Engineer: The target is a SUN domain-containing protein from Pentapetalae, and the binder is a 70-residue minibinder.
Target sequence: MNHGVHRNAERMLKPSFGEPGQCFPLKGSSGFVVIRLRAAIVPEAITLEHVAQSVAYDRSSAPKHCRVSGWFQGHKGLETETVDNMLLLTDFTYDLEKSNAQTFNVLDEIRSSVVDTVRFDFSSNHGSPSHTCIYRLRVHGHEPKSVPLIPADS
Starting binder: MIYLIFYNNKKGGNNMIRFIDEGDLIVVEVYVDGELIDPDIPPFETFQSAIDYLLEKYEDEYPDFFSLFR

The predicted pose of the binder on its target:
Amino acid sequence: MNHGVHRNAERMLKPSFGEPGQCFPLKGSSGFVVIRLRAAIVPEAITLEHVAQSVAYDRSSAPKHCRVSGWFQGHKGLETETVDNMLLLTDFTYDLEKSNAQTFNVLDEIRSSVVDTVRFDFSSNHGSPSHTCIYRLRVHGHEPKSVPLIPADS
Amino acid sequence: MIYLIFYNNKKGGNNMIRFIDEGDLIVVEVYVDGELIDPDIPPFETFQSAIDYLLEKYEDEYPDFFSLFR
Repeated sequence: MNHGVHRNAERMLKPSFGEPGQCFPLKGSSGFVVIRLRAAIVPEAITLEHVAQSVAYDRSSAPKHCRVSGWFQGHKGLETETVDNMLLLTDFTYDLEKSNAQTFNVLDEIRSSVVDTVRFDFSSNHGSPSHTCIYRLRVHGHEPKSVPLIPADS
Repeated sequence: MIYLIFYNNKKGGNNMIRFIDEGDLIVVEVYVDGELIDPDIPPFETFQSAIDYLLEKYEDEYPDFFSLFR
């Protein structure tokens, strides 16, 4: 089986050329989103994209200091902002002077962990006082051999 | 399916929006005080059109919550 989550994660947010409204805007310079993945994965890497500099778009809304965390929620359907067993997958600084798509590896110590839900946090952006834009966040990984059990009384 | 879930910007976690990406269409669910408030929201082709709809329909009624998209 190929990495099905890898293919699905590439469709999460798609940038559009020449349309400034294609960002997902969040007010302020810090914030977060919670993302439910299409399938449970063993995460390997995170890619964050912003609009390319060649479009001549103001890029101060790009997230800067970022953290991505994950956990296994299962079929319970209760999404919360935090969980007690949230695992830090990676943290990074998105650099405007590098490629517009930047990939960061998941920490080695958690590489056998299974997640189906991630939280993306940004604690700063690249200078916009009003908002931060998320254009595309991709979660790369492979299919786990088994998923955590969900208690029957849940 | 991939959910994008947004909460009040740290002012309280009892309001949230789900954007459910079904591939070709985006389904939106709005919860205020834990209750789904508009089950008849139509699906959208883009996140931007969904955001525009929510702002037009709900920003006057819930300005603190929907200002997170401004």
Structures and affinity verdicts alike are computed, each verdict being a prediction drawn from how the modelled interface rates, with nothing measured. The first design combines Ile2→Tyr, Asp21→Tyr and Leu68→Ile. How does it fare?

Analyst: It is expected to enhance affinity, so it becomes the current lead. Residue 2, on the binder's first strand, moves from packing on the target's Met12 and Arg38 to packing on Leu37 and Arg38. Tyr21 makes only slight contact with Phe24, and Ile68 keeps its backbone hydrogen bond with Lys27. Tyrosine's larger aromatic face may suit the edge near Arg38, but the whole pose shifts and the three changes can't be separated.

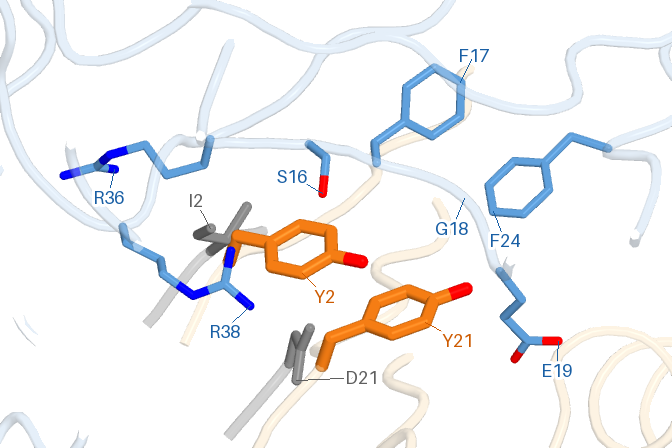
Ile2→Tyr and Asp21→Tyr, with the old side chains gray, the new ones orange and target residues including Phe17, Phe24 and Arg38 blue. In every panel, a dashed line is a polar contact in that particular model; the text counts only contacts that most of the models share.

Engineer: Next, Leu4→Val on strand 1 comes with Phe47→Leu on helix 1. What happens?

Analyst: Predicted affinity improves again, and this design takes over as the current lead. Leu4 packs on the target's Phe17, Phe24 and Ile35, whereas Val4 keeps only Phe24. Leu47 still packs on Phe24, as Phe47 does, and the binder's Phe19 now joins them there. Fewer contacts at position 4 don't explain a gain. Perhaps two smaller side chains relieve crowding around Phe24.

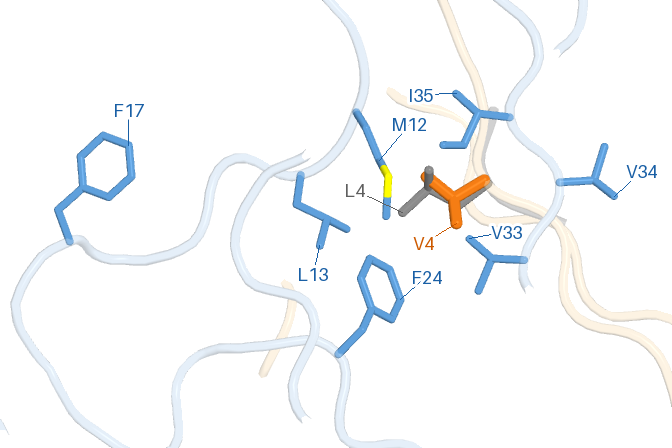
Leu4→Val beside the target's Phe17, Phe24 and Ile35.

Engineer: What if position 4 becomes Val4→Ile, together with Arg18→Asn on strand 2?

Analyst: That pair is expected to reduce affinity severely, so the current lead stays. In the lead, Val4 packs on the target's Phe24 and Arg18 forms a salt bridge with Glu79. The model can't place the new design reliably, which leaves no new contacts to read. Asparagine has no charge to offer Glu79, a plausible part of the loss, though isoleucine's extra bulk could matter too.

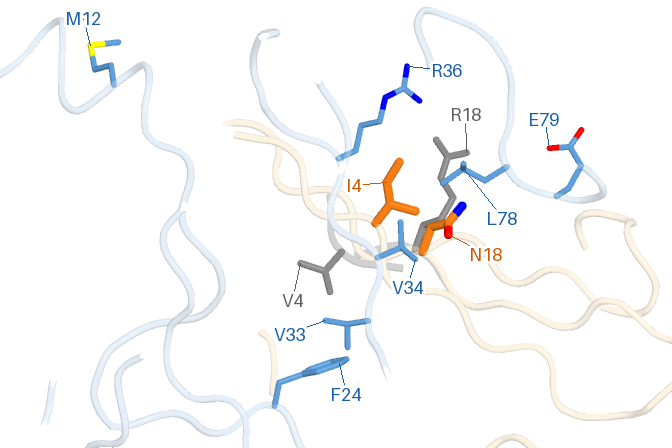
Val4→Ile and Arg18→Asn, shown with the target's Phe24 and Glu79.

Engineer: Now Tyr7→Phe on strand 1, with Tyr21→Asp on strand 2?

Analyst: Affinity is predicted to hold about level, and the current lead is kept. Tyr7 packs on the target's Phe32, Val34, Glu79, Thr80 and Glu81, and its side chain hydrogen-bonds to the backbone of Glu79 and Thr80. Phe7 loses those hydrogen bonds but keeps all the packing. Asp21 gains a salt bridge with Arg38, opposite charges meeting. The ring at position 7 may count for more than its hydroxyl, unless Asp21 is covering a loss.

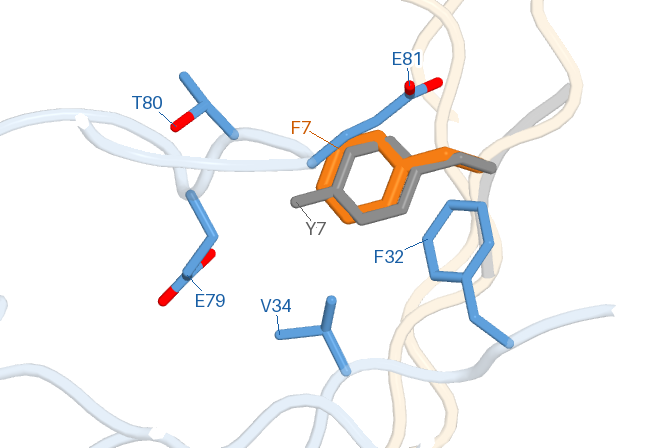
Tyr7→Phe against the target's Phe32, Val34, Glu79, Thr80 and Glu81.

Engineer: Ile5→Ala, in the same strand, and Ser67→Thr on helix 2?

Analyst: No real movement in affinity is expected, and the lead doesn't change. Ala5 keeps the backbone hydrogen bond with the target's Val34 but gives up the packing on Val34 and Glu79, and the salt bridge from Arg18 to Glu79 disappears as well. Residue 67 only grazes Lys27 either way. The backbone pairing, which needs no particular side chain, may be what keeps this stretch in place.

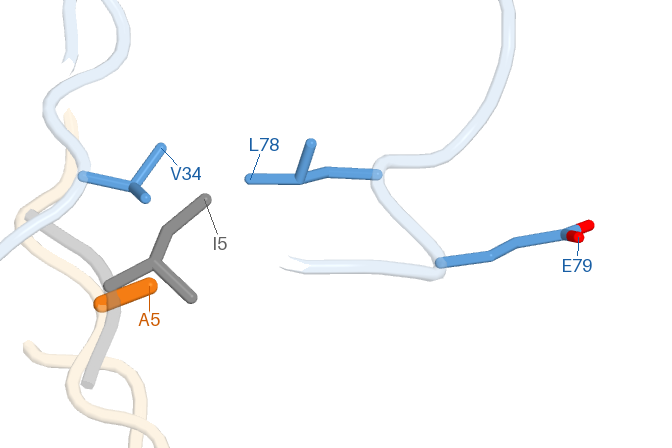
Ile5→Ala near the target's Val34, Leu78 and Glu79.

Engineer: Three at once: Met1→Glu at the start of the chain, Tyr7→Leu, and Phe69→Leu on helix 2?

Analyst: Again the prediction is roughly unchanged affinity, so the lead carries on. Leu7 packs on just the target's Phe32 and Thr80, and the hydrogen bonds made by Tyr7 are gone. Residues 1 and 69 touch the target only lightly before and after. Leucine is still greasy enough to cover Phe32, which may soften the loss, but three changes together could also offset one another.

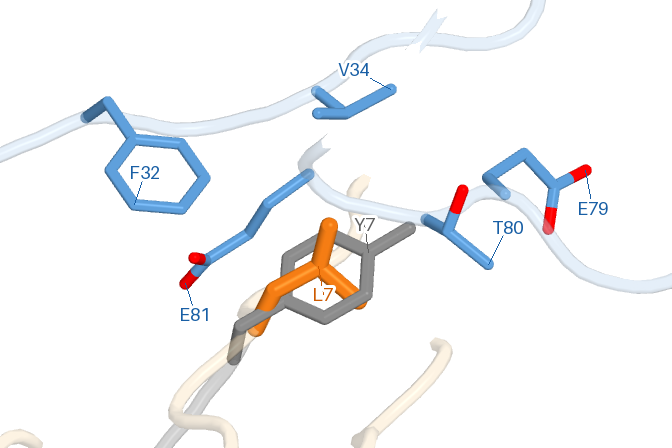
Tyr7→Leu beside the target's Phe32, Val34, Glu79, Thr80 and Glu81.

Engineer: How about Phe19→Val on strand 2 with Ile68→Val on helix 2?

Analyst: A large drop in affinity is predicted, and the current lead remains. Phe19 packs on the target's Phe24, while Ile68 holds Lys27 through a backbone hydrogen bond. With both changed, the model finds no dependable placement. Valine lacks the aromatic ring that Phe19 sets against Phe24, so position 19 is the likelier cause, though the pair doesn't prove it.

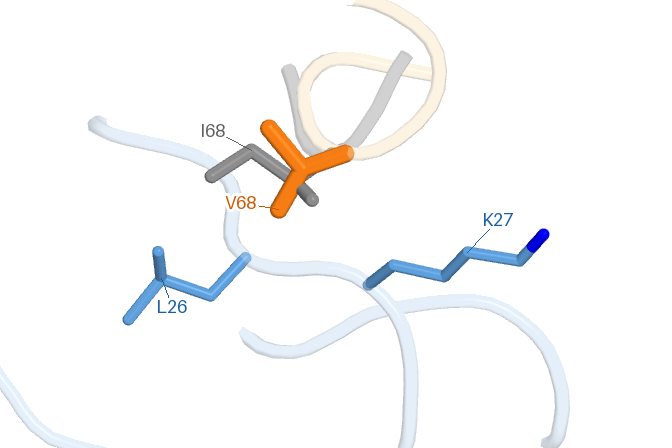
Ile68→Val near the target's Leu26 and Lys27.

Engineer: Tyr2→Phe, plus Tyr31→Phe on strand 3?

Analyst: This design is expected to leave affinity much as it was, so it isn't carried forward. Tyr2 packs on the target's Met12, Leu37 and Arg38; Phe2 packs on Ser16, Phe17 and Leu37 instead. Phe31 stays packed on Leu78, just as Tyr31 is. Both positions keep an aromatic ring, which probably explains the small effect.

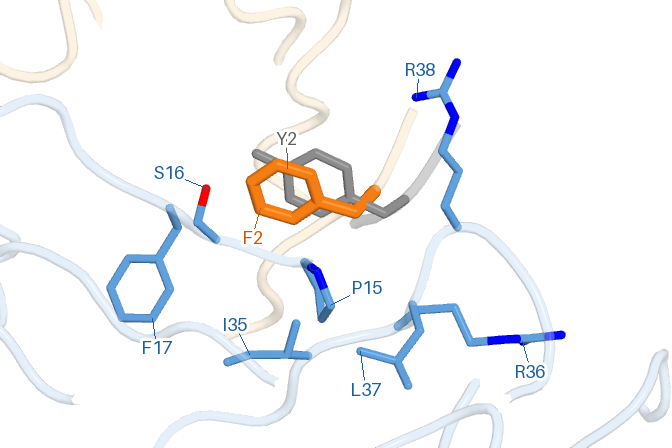
Tyr2→Phe among target residues including Ser16, Phe17, Leu37 and Arg38.

Engineer: And Phe6→Tyr on strand 1 with Leu47→Ile on helix 1?

Analyst: Little difference in affinity is predicted, and the lead is retained. Phe6 packs on the target's Phe24, Leu26 and Val33, but Tyr6 keeps only Leu26. Ile47 still packs on Phe24 and adds a hydrogen bond from its backbone to Gln22, while Val4 picks up Val33. These gains may balance what position 6 gives up.

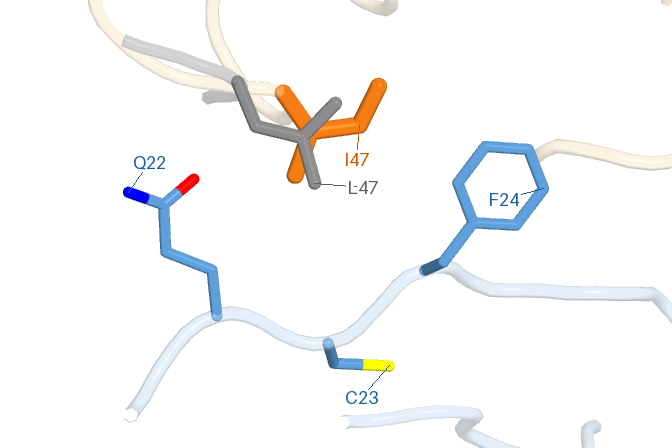
Leu47→Ile beside the target's Gln22, Cys23 and Phe24.

Engineer: Does the interface accept Tyr7→Gln alongside Tyr31→His?

Analyst: Affinity is expected to fall, so the current lead stands. Of everything Tyr7 touches, Gln7 keeps only the packing on the target's Phe32, and His31 has no lasting contact where Tyr31 packs on Leu78. The pose shifts, and Phe6 loses Phe24 and Val33. Both replacements are more polar than tyrosine, a poor match for greasy neighbors such as Phe32 and Leu78.

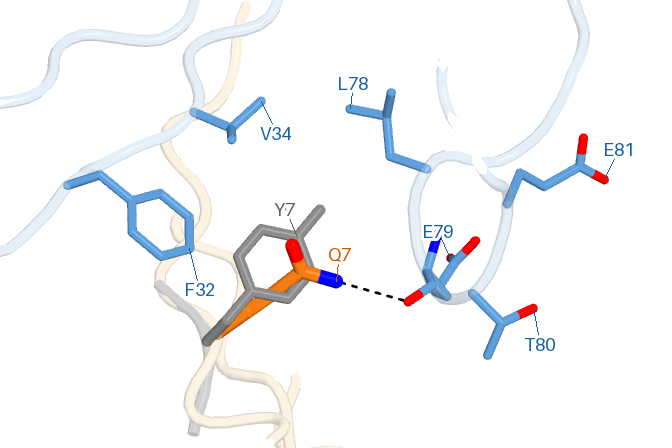
Tyr7→Gln near the target's Phe32, Val34, Leu78, Glu79, Thr80 and Glu81.

Engineer: Val4→Ile again, this time with Tyr31→Ala?

Analyst: The prediction is a steep loss of affinity, with the lead untouched. The lead has Val4 on the target's Phe24 and Tyr31 on Leu78; the new design has no trustworthy pose to compare. Alanine is too small to replace tyrosine's cover over Leu78. Ile4 has now appeared in two badly weakened designs, each time with a partner that could share the blame.

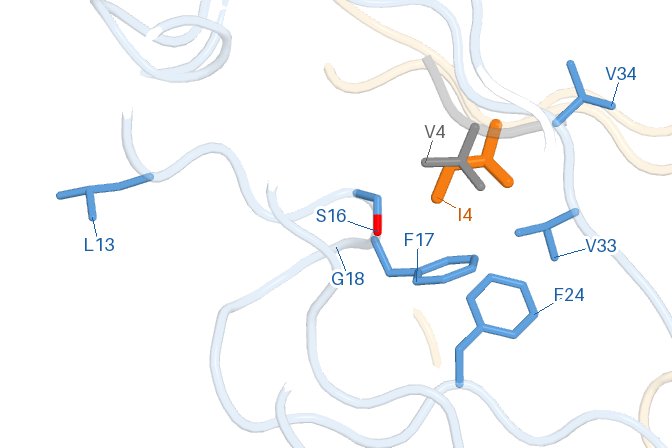
Val4→Ile among the target's Phe17, Phe24, Val33 and Val34.

Engineer: Tyr7→His with Phe19→Trp?

Analyst: This one is expected to reduce affinity sharply, and it is dropped. Tyr7 spans the target's Phe32 through Glu81, and Phe19 sits on Phe24, yet the model can't settle the changed binder on the surface. Tryptophan is bulkier than phenylalanine and may not fit against Phe24, while histidine is smaller and more polar than tyrosine. Either could be responsible.

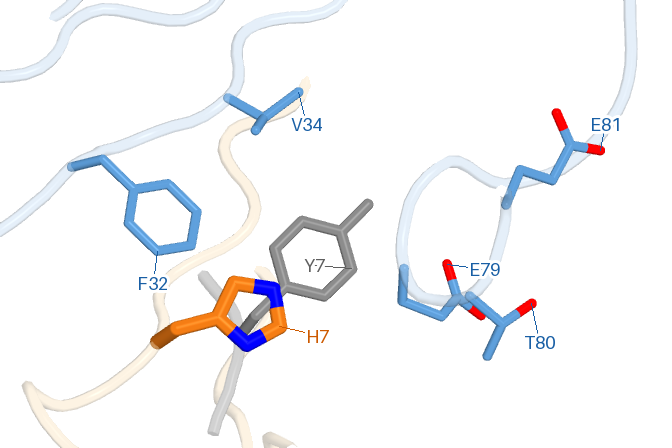
Tyr7→His beside the target's Phe32, Val34, Glu79, Thr80 and Glu81.

Engineer: What about Tyr2→Asp and Ile5→Phe, both on strand 1?

Analyst: Weaker affinity is predicted, so the current lead is kept. Asp2 does form a salt bridge with the target's Arg38, but it gives up Tyr2's packing. Phe5 loses the backbone hydrogen bond with Val34 and packs on Ile35. The pose shifts, and Val4 and Phe6 both come away from Phe24. One new charge pair apparently can't repay that much lost packing.

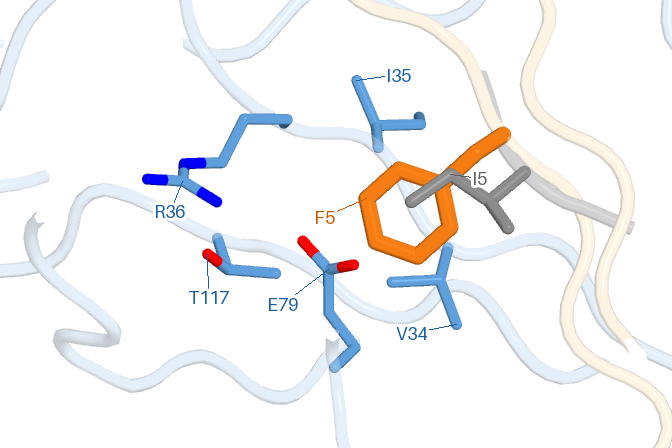
Ile5→Phe near the target's Val34, Ile35, Arg36 and Glu79.

Engineer: Tyr3→His with Phe6→Tyr?

Analyst: Affinity is expected to decline, and the lead survives. Tyr3 pairs with the target's Arg36 through the backbone, and its side chain also hydrogen-bonds and packs with Arg36 and Glu79. His3 barely grazes Ile35 and Arg36, and Tyr6 has only light contact with Phe32 and Val33. Since Tyr6 does no clear harm alongside Ile47, suspicion falls on the smaller His3, without isolating it.

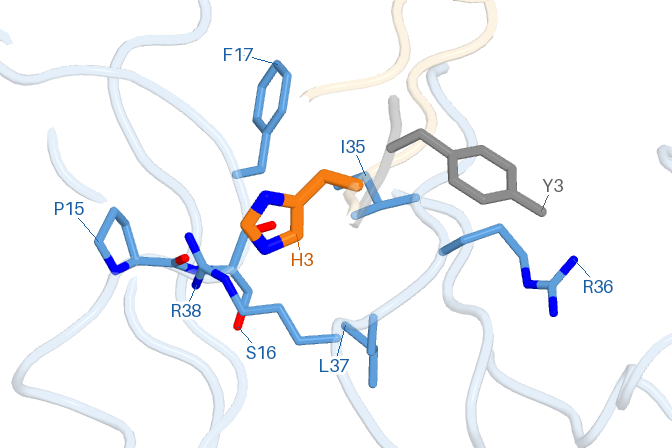
Tyr3→His among target residues including Ile35, Arg36, Leu37 and Arg38.

Engineer: Arg18→Met and Phe19→Gln, neighbors on strand 2?

Analyst: A heavy loss of affinity is predicted, and the lead holds. The changes remove the salt bridge with the target's Glu79 and the aromatic packing on Phe24, and no reliable pose remains. Methionine can't answer Glu79's charge, and polar glutamine is a poor partner for Phe24. Which matters more is unresolved.

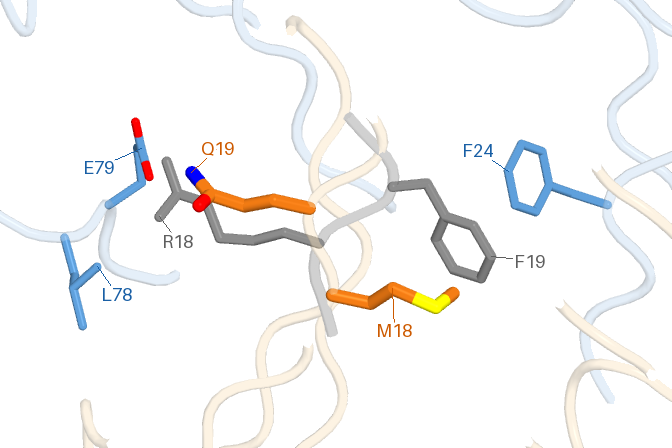
Phe19→Gln and Arg18→Met, laid onto the earlier design's pose, near the target's Phe24, Leu78 and Glu79.

Engineer: Tyr2→Phe once more, now with Ile5→Arg?

Analyst: Affinity is expected to collapse, so the lead stays put. Ile5 packs on the target's Val34 and Glu79 and pairs with Val34 through the backbone, but the altered binder has no convincing placement. Phe2 is harmless alongside Phe31, which points to Arg5: a long, charged side chain probably sits badly beside Val34.

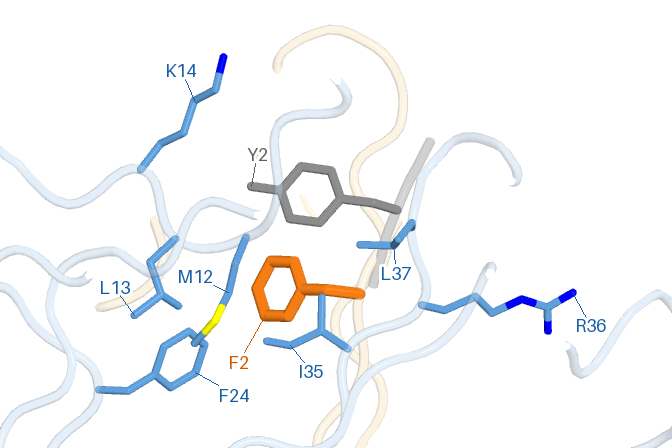
Tyr2→Phe, laid onto the earlier design's pose, near target residues including Met12, Ile35, Arg36 and Leu37.

Engineer: Phe6→Val with Tyr7→Phe?

Analyst: A large gain in affinity is predicted, and this design becomes the current lead. Val6 keeps the target's Phe24 but leaves Leu26 and Val33. Phe7 retains all of Tyr7's packing without its hydrogen bonds. Elsewhere, Tyr2 and Val4 both reach Phe17, and Tyr2's side chain hydrogen-bonds to Gly18's backbone. Phe7 changes little when paired with Asp21, so the smaller Val6 may be easing crowding, though the two aren't tested apart.

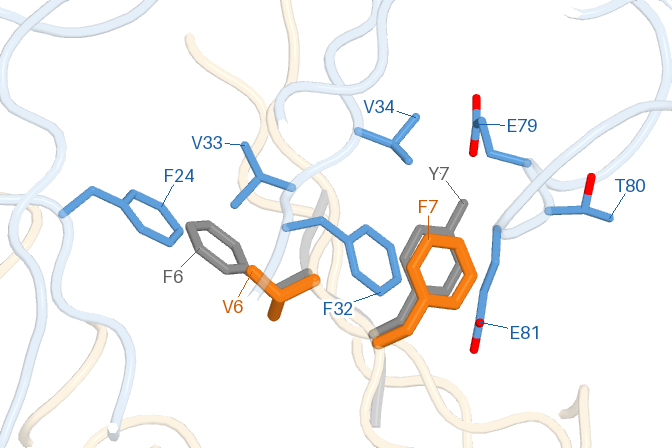
Tyr7→Phe and Phe6→Val against target residues including Phe24, Phe32, Val33 and Glu79.

Engineer: On that lead, Val4→Leu with Asn8→Asp at the end of strand 1?

Analyst: Affinity is expected to drop, and the lead is unchanged. Leu4 keeps the target's Phe24 and Val33 but loses Phe17. Asp8 lies close to Glu81, and the neighboring Asn9 loses its hydrogen bond to that residue. Tyr2 also loses its hydrogen bond to Gly18. Two negative charges near each other would tend to repel, a likely contributor alongside the bulkier Leu4.

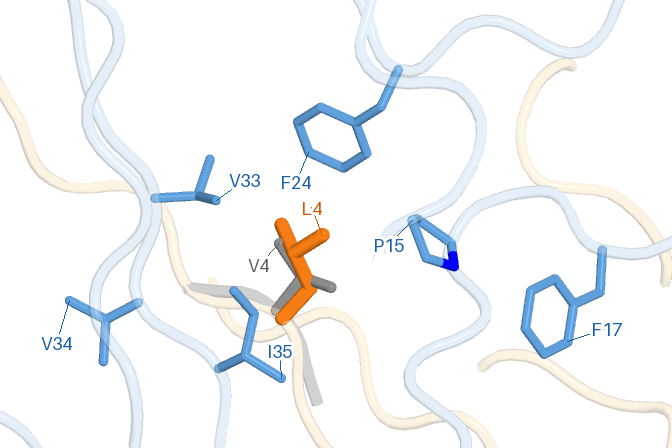
Val4→Leu among the target's Phe17, Phe24, Val33, Val34 and Ile35.

Engineer: And Phe19→Met with Leu47→Met?

Analyst: Affinity is predicted to fall a long way, so the lead is kept. Both methionines still pack on the target's Phe24, and Phe69 joins them, but Tyr2 loses Phe17 and its hydrogen bond to Gly18. Those contacts don't fully account for so large a loss. Methionine's flexible chain may simply be a poorer partner for Phe24 than a rigid ring.

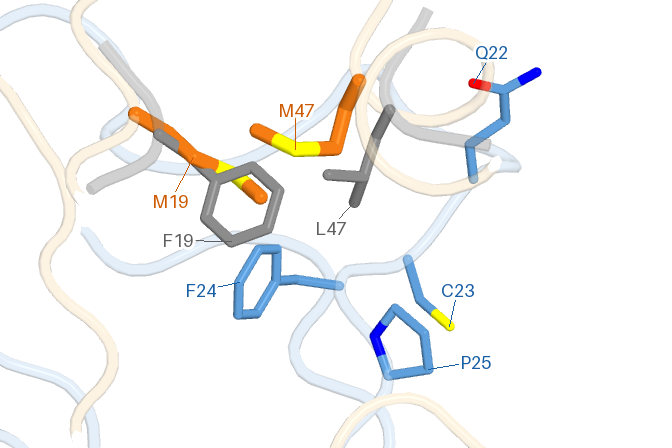
Leu47→Met and Phe19→Met around the target's Gln22, Cys23, Phe24 and Pro25.

Engineer: Which design finishes best?

Analyst: The one that brought in Val6 and Phe7. It also carries Tyr2, Val4, Tyr21, Leu47 and Ile68, and its predicted affinity is far better than the starting binder's.
Final binder: MYYVIVFNNKKGGNNMIRFIYEGDLIVVEVYVDGELIDPDIPPFETLQSAIDYLLEKYEDEYPDFFSIFR

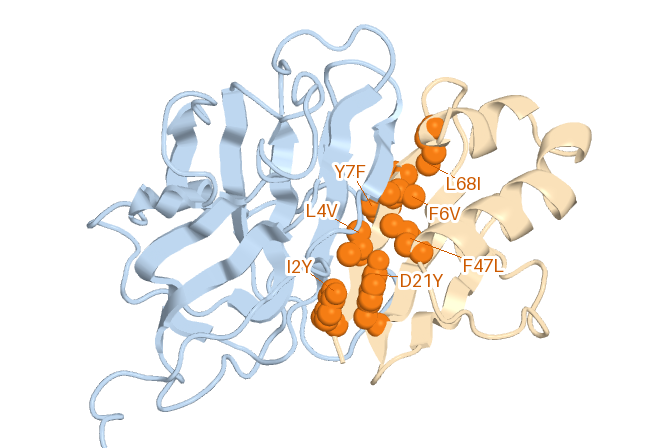
The whole final complex, with the target pale blue, the binder pale orange and the side chains that differ from the start as orange spheres.

Engineer: So what does this target want from a binder?

Analyst: The predictions favor a first strand, residues 2 to 7, lying along the target's Phe32 to Arg38, with backbone hydrogen bonds from residues 3 and 5 to Arg36 and Val34. Around Phe24 they favor compact valines at 4 and 6, leucine at 47, and phenylalanine at 19, where valine, tryptophan, glutamine and methionine all appear in much weaker designs. Position 2 suits an aromatic, as does 31 over Leu78. At 7, phenylalanine or tyrosine covers Phe32 best; leucine gets by in one combination.

Keep Tyr3, and keep Arg18 facing Glu79, though losing that salt bridge isn't always costly. Position 5 tolerates alanine but probably not arginine. Avoid polar replacements at 7 and 19, extra bulk at 4, and new acids near Glu81. Most of these lessons come from paired changes, so they are leanings in the predictions, not proven rules.